# Mutating a minibinder against a DUF3717 domain protein

The target is a DUF3717 domain-containing protein from Pseudomonadota, possibly one domain of a longer chain. Its binding site is a largely helical surface bordered by a loop.

Target sequence: MNETVYSIEKIERAVNYWRGVEGPHDGVSLGETASRLANVYGNMIFTHEAVIAARDLDQALIGKIELAIKQQSLPLL

Starting 68-residue minibinder: GDDDEDDEEVIRLLRAIMRSAASQGIDVDKEEFEEAFEEVLRRLGIDMSDEEAEELFEEIWEEVKAEQ

The predicted pose of the binder on its target:
């Protein structure tokens, strides 16, 4: 089994999830989680990385990414 | 979307992505910064004219350089 990695697409979706969850936008800044994920996303863009290893991410941020993925992946019936 | 708060939110996101990557000490020149900007526009599906995109890019670039 390979180590856990997140594709840039998953990071992107996590950014979108958390900027929506962190409430109505107050005009000028992202919420804390969305901002941290935007940093990860931007770094991946600038370094041309298609994936990032979970070991390179802060543990708290991993939890936020996992929650975003789970919420977007849950079937709704 | 035609024009609404969603576009403004996405533009704020784009600005945050570009500014925070630069603030992390990523060593990029203007050409690389512009390539990244255009890639982010494409990936996020931001519908922006070439003229609007150029104006926004220059604004962001100047902000980043001013913080250097």
């Amino acid at each position: 089994m390979n180590e856990t990695v997140y594709s840039i697409e998953k990071i992107e979706r996590a950014v979108n999830y958390w900027r929506g969850v962190e409430g109505p936008h107050d005009g000028v800044s992202l919420g804390e989680t969305a901002s941290r994920l935007a940093n990860v996303y931007g770094n991946m863009i600038f370094t041309h990385e298609a994936v990032i290893a979970a070991r390179d991410l802060d543990q708290a941020l991993i939890g936020k990414i996992e929650l975003a993925i789970k919420q977007q992946s849950l079937p709704l019936l | 979307g035609d024009d609404d708060e969603d576009d403004e939110e996405v533009i704020r996101l784009l600005r945050a992505i570009m500014r925070s990557a630069a603030s992390q000490g990523i060593d990029v020149d203007k050409e690389e910064f512009e390539e990244a900007f255009e890639e982010v526009l494409r990936r996020l599906g931001i519908d922006m004219s070439d003229e609007e995109a150029e104006e926004l890019f220059e604004e962001i670039w100047e902000e980043v350089k001013a913080e250097q």

Initially, binder helix 1 ran from the target's R19 and loop residue L30 past A38 and N39 to F46. Helix 2 also met target F46, then extended across I45 and Y41 toward E12. All structures and binding changes here are computational predictions, not experimental observations. Each variant mutated the binder and was compared with its parent, the best design so far.

## R12A

R12A, in helix 1, was predicted to improve binding and was carried forward. Arginine had rested against the target's loop residues G27 and V28, whereas alanine only grazed V28 and L30. Farther along, binder S20 gained contacts with target G42 and N43, although several other contacts disappeared. Removing the long side chain may have let the helix settle more comfortably.

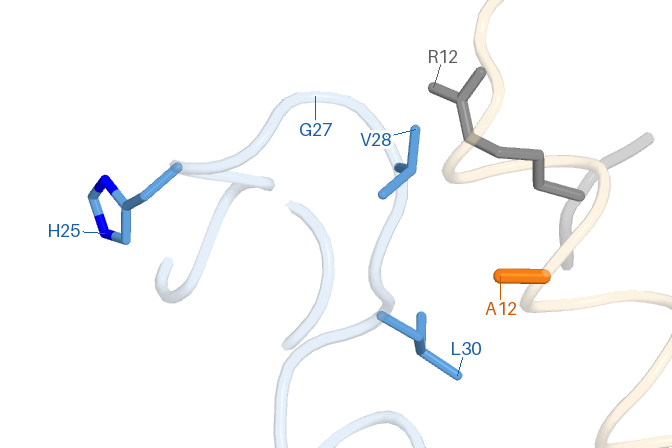
R12A, with the old side chain gray, the new one orange, and target H25, G27, V28 and L30 blue. These views use one predicted model apiece and draw its polar contacts as dashes; the discussion ignores those that don't recur across predictions.

## L44M

L44M, in helix 2, left predicted binding essentially unchanged and was not kept. Methionine preserved leucine's contact with target Y41 and exchanged E12 for V15, apparently an even trade between similarly sized hydrophobic residues.

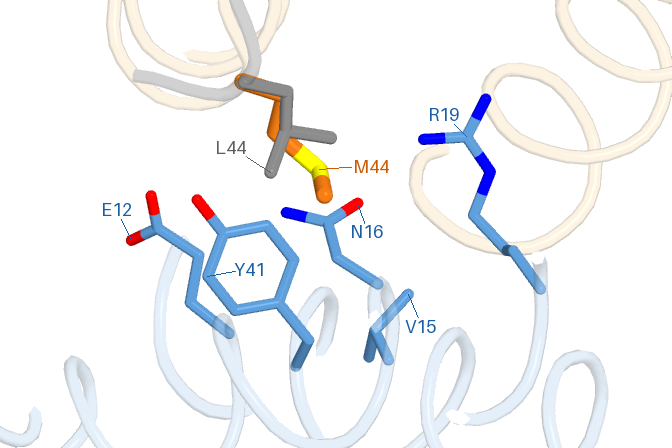
L44M beside target E12, V15 and Y41.

## V10E

V10E scored level with the best design so far and was set aside. On helix 1, valine had scarcely reached target R19, while glutamate formed a salt bridge with it. Binder E9 already paired with that arginine, so a second acid may have added little.

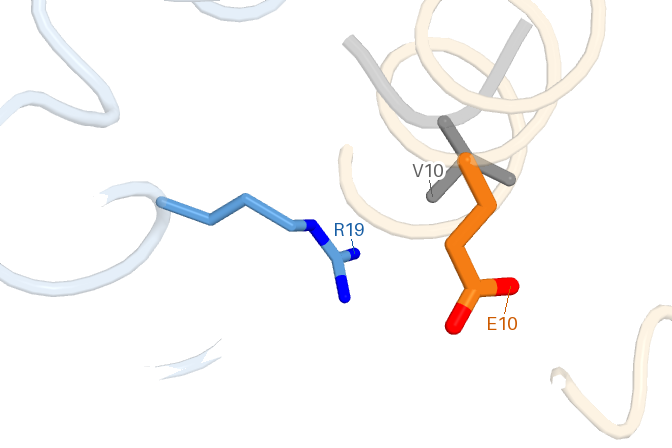
V10E beside target R19.

## E9I, I17P and L44F

Together, E9I, I17P and L44F were predicted to impair binding severely and were discarded. Previously, binder E9 had paired with target R19, binder I17 had covered target A38 and Y41, and binder L44 had met target E12 and Y41. The variant could not be placed reliably, leaving no contacts to compare. Proline, which lacks a backbone amide hydrogen, may have disrupted helix 1, but its effect was not isolated.

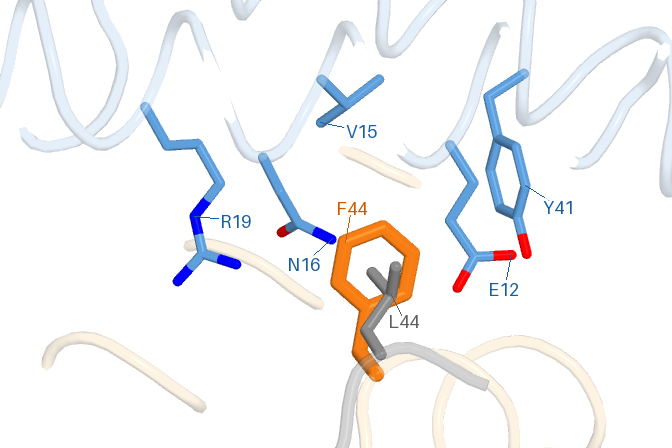
L44F with target E12, V15, R19 and Y41.

## E9R, Q24S and R43K

The variant combining E9R, Q24S and R43K underperformed in silico and was dropped. Binder R9 replaced the salt bridge to target R19 with a hydrogen bond to its backbone, and binder K43 lost arginine's bridge to target E12. Binder S24 hydrogen-bonded to target N43, where glutamine had packed. Losing the charge pairs plausibly outweighed the gains, though no single mutation could be blamed.

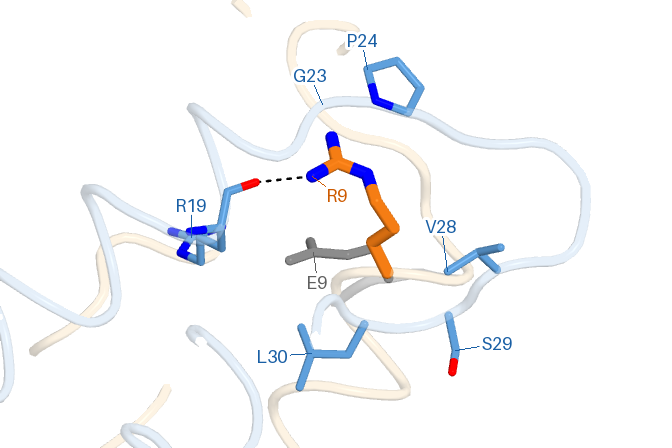
E9R near target R19, G23, P24 and S29.

## S20A

S20A was computed to be neutral, so serine stayed. Alanine retained this helix 1 position's packing against target N39 and G42 but lost the hydrogen bond to the N43 backbone, suggesting that the hydroxyl contributed little overall.

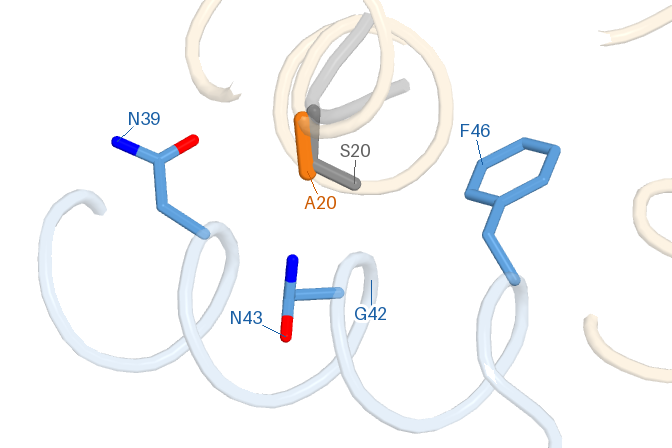
S20A facing target N39, G42 and N43.

## A36F

A36F was predicted to bind much worse and was rejected. From helix 2, alanine had touched target F46, and phenylalanine reached G42 and I45 as well. However, binder M18 lost target F46, and binder S20 lost its contacts with target G42 and the N43 backbone. The ring probably crowded helix 1 away from this patch.

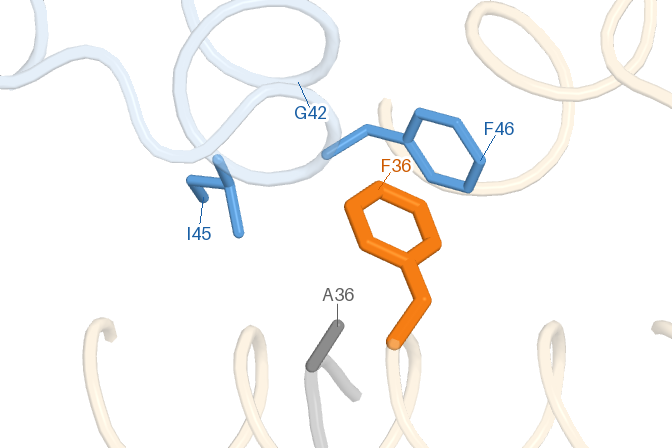
A36F against target G42, I45 and F46.

## S20A, A21P and G45R

The combination of S20A, A21P and G45R outperformed the best design so far in silico, and all three were carried forward. Binder A20 packed against target N39, G42 and N43 without serine's hydrogen bond, and binder P21 met target F46 as alanine had. Binder loop position 45 made no persistent contact before or after.

Elsewhere, binder S23 gained a hydrogen bond to target N39 and binder E39 regained target I45, while binder I26 left target F46. Since S20A alone had been neutral, proline may have helped by reshaping the end of helix 1, but G45R or a joint effect could also account for the gain.

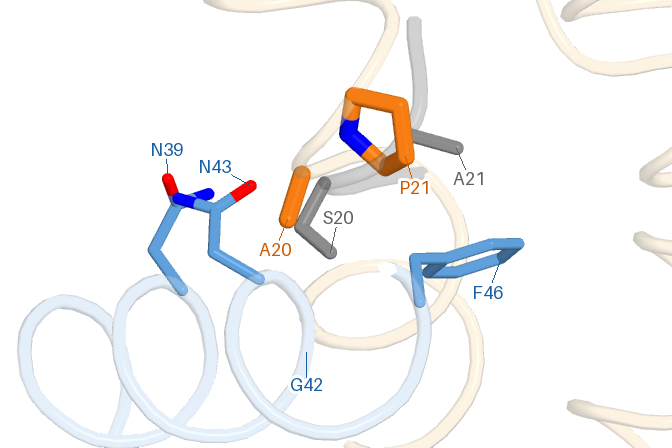
S20A and A21P beside target N39, G42, N43 and F46.

## A16F

A16F made no appreciable difference to predicted binding and was not retained. On helix 1, alanine had only brushed target L30, S35, A38 and N39. Phenylalanine packed against them all, but binder I17 lost target A38 and binder A20 lost target N43, suggesting that it filled the space at its neighbors' expense.

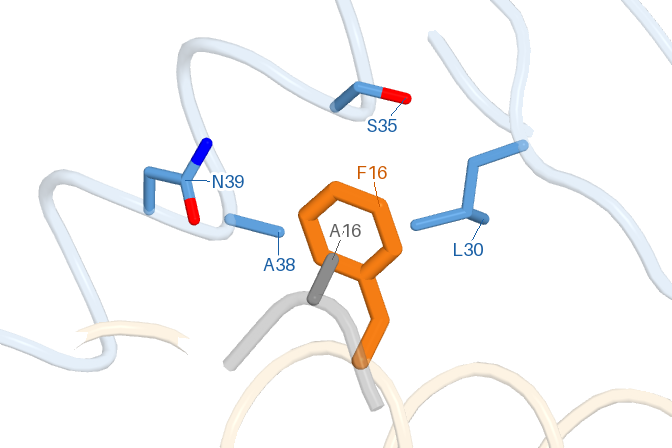
A16F among target L30, S35, A38 and N39.

## A16D

A16D scored about the same as its parent and was passed over. Unlike the loosely fitting alanine, aspartate lay against target L30 and hydrogen-bonded to S35, with a backbone hydrogen bond to N39. The cost of stripping water from a charge, along with the loss of binder S23's bond to target N39, may have cancelled those gains.

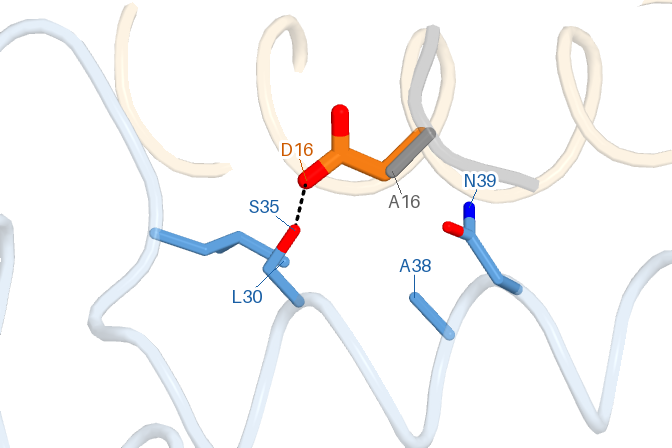
A16D among target L30, S35, A38 and N39.

## E9I

E9I was neutral in silico and was not adopted. Isoleucine stayed against target P24 and replaced the R19 salt bridge with packing, so this charge pair appeared replaceable. That made E9I a less likely cause of the earlier severe loss alongside I17P and L44F.

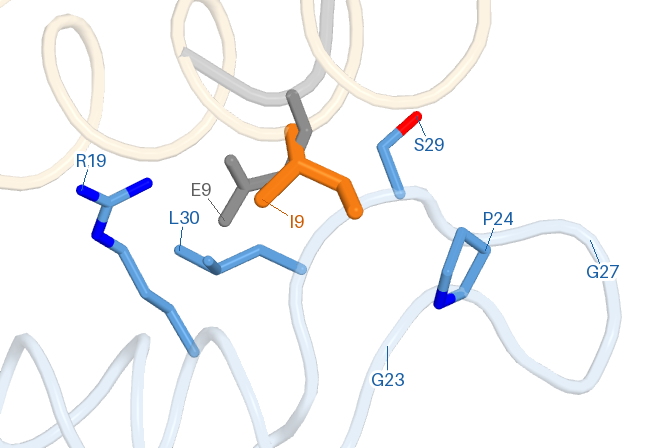
E9I near target R19 and P24.

## A16V

A16V was computed to be favorable and joined the best design so far. Valine turned alanine's glancing contacts with target L30, S35, A38 and N39 into packing, while binder I17, A20 and S23 kept their partners. It seemed to fill the hollow without phenylalanine's bulk or aspartate's charge.

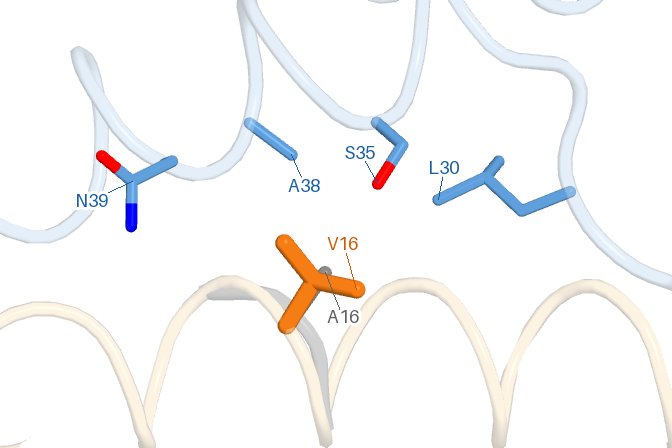
A16V among target L30, S35, A38 and N39.

## F33V

With F33V, in helix 2, predicted binding held steady, and the mutation was left out. Valine still reached target F46, suggesting that this contact did not require an aromatic partner.

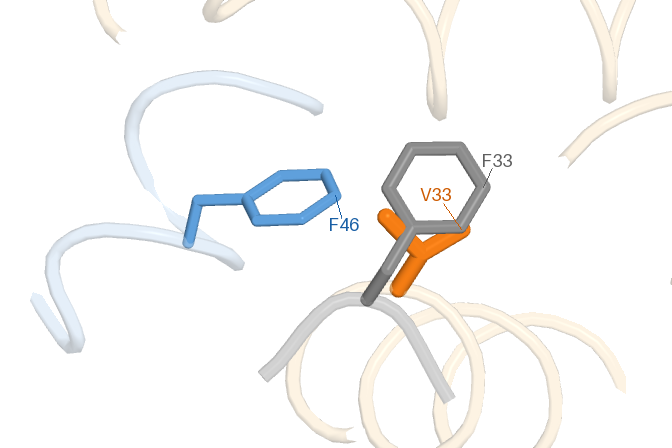
F33V beside target F46.

## E8Q

E8Q scored on a par with its parent and was not taken forward. Glutamate, early in helix 1, had skimmed target S29, whereas glutamine leaned on V28. Neither the charge nor the loop contact seemed important at this edge.

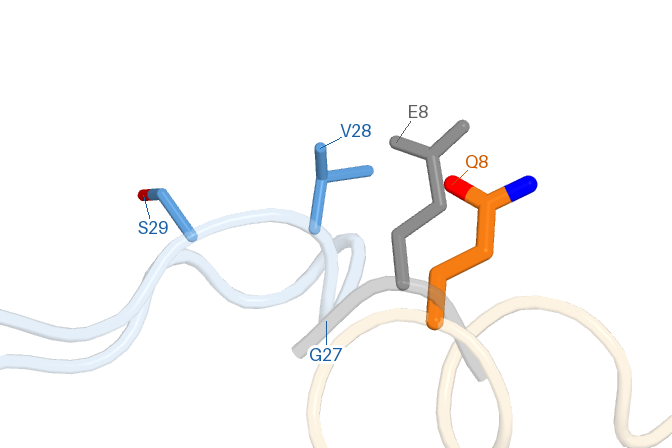
E8Q near target G27, V28 and S29.

## V40T

V40T was predicted to bind about equally well, and valine remained. The similarly shaped but more polar threonine loosened helix 2's contact with target I45, and binder R43 lost its salt bridge to target E12. The contacts did not explain why these losses were tolerated.

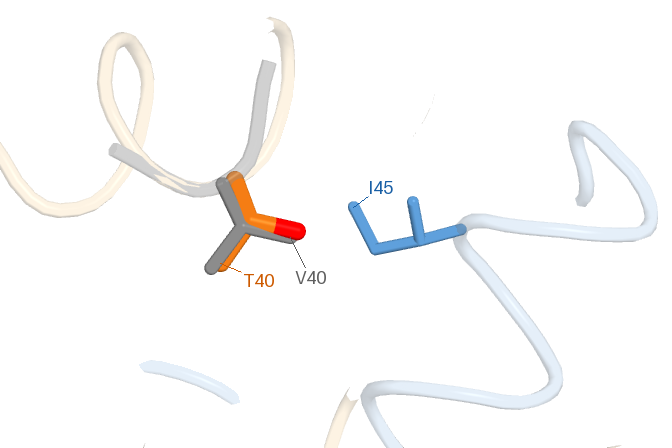
V40T beside target I45.

## L13I, A20L and R43M

Combining L13I, A20L and R43M was computed to be strongly unfavorable, and none was kept. The binder shifted on the target. Its I13 held target L30 but lost R19, and its L20 held target G42 but lost N39 and N43. Binder M43 traded the target E12 salt bridge for packing on E12, V15, A38 and Y41, while binder E9 lost its bridge to target R19. Leucine may have been too large for position 20, although the mutations' effects could not be separated.

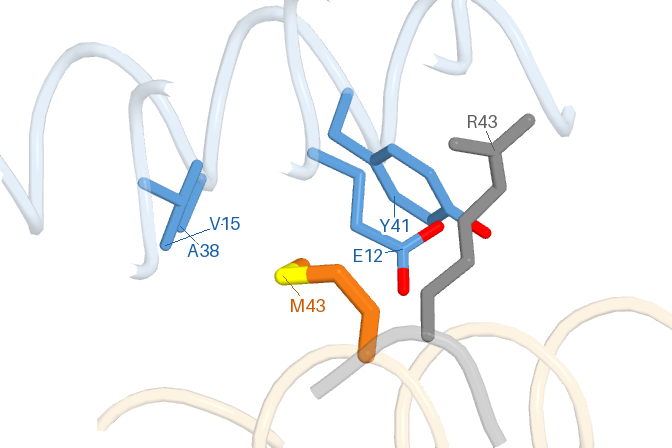
R43M near target E12, V15, A38 and Y41, with the old binder overlaid on the new pose.

## I17V

I17V had little effect on predicted binding and was not kept. Valine preserved helix 1's packing against target A38 and Y41, so isoleucine's extra carbon appeared dispensable.

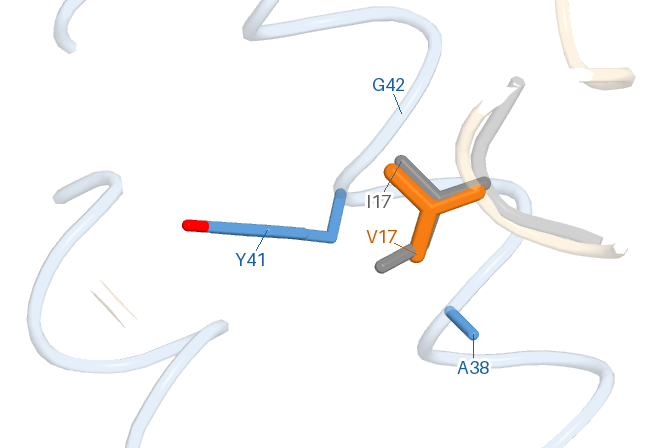
I17V facing target A38, Y41 and G42.

## F33E

F33E scored alongside the best design so far, which stayed unchanged. Glutamate lay against target F46 as phenylalanine had, perhaps using its hydrocarbon stem while leaving the charge in water.

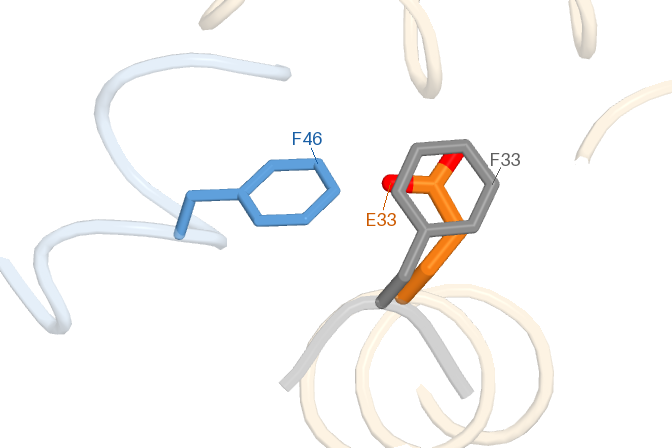
F33E beside target F46.

## L13E, E39N and V40A

L13E, E39N and V40A together scored below their parent and were discarded. Binder E13 kept target L30, added V15 and formed a salt bridge to R19, where leucine had packed. Binder N39 maintained contact with target I45, but binder A40 hardly reached it. Binder V16 and I17 also lost some packing, and binder R43 lost its salt bridge. This broader loosening may have outweighed the new charge pair, with no one mutation clearly responsible.

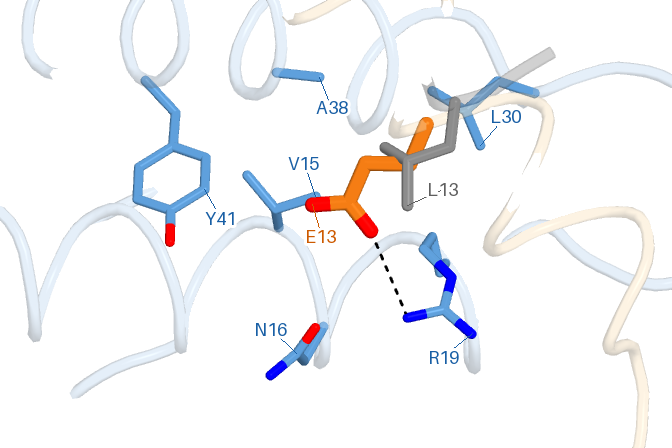
L13E among target V15, R19, L30 and Y41.

## Final design: R12A, A16V, S20A, A21P and G45R

The best design overall carried these five mutations. It was predicted to bind far better than the starting design, with a confidently modelled interface.

Final sequence: GDDDEDDEEVIALLRVIMRAPASQGIDVDKEEFEEAFEEVLRRLRIDMSDEEAEELFEEIWEEVKAEQ

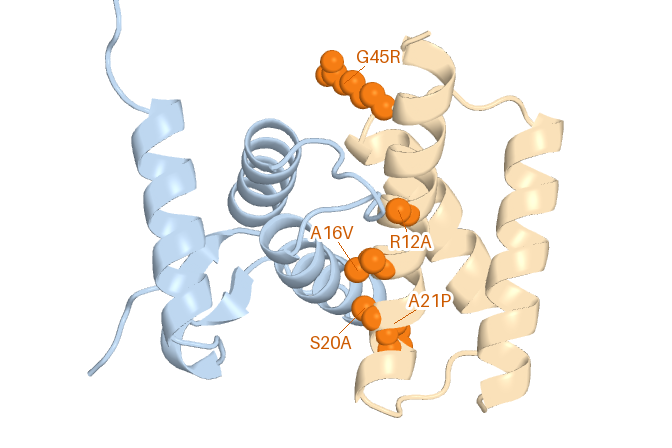
The final complex, with the target pale blue, the binder pale orange and the mutated side chains as orange spheres.

## What the predictions favored

On binder helix 1, the predictions favored compact side chains: alanine at 12 beside the target loop, and valine at 16 between target L30, S35, A38 and N39. Hydrophobic binder L13 covered target R19 and L30, while isoleucine or valine at binder position 17 suited target A38 and Y41. Alanine or serine fitted binder position 20, opposite target G42. Binder P21 and R45 were supported only as a group with A20.

On binder helix 2, the preferred arrangement put small A36 against target F46, V40 against target I45, positively charged R43 by target E12, and leucine or methionine at 44 against target Y41. Binder position 33 tolerated both smaller and charged replacements.

The predictions argued against bulk at binder position 36. Less certainly, because the mutations came in groups, they also argued against proline at 17, leucine at 20, glutamate at 13, and losing the salt bridges at 9 and 43 together. Extra contacts alone often brought no predicted gain, and added volume was favored where it left the neighboring residues' packing intact.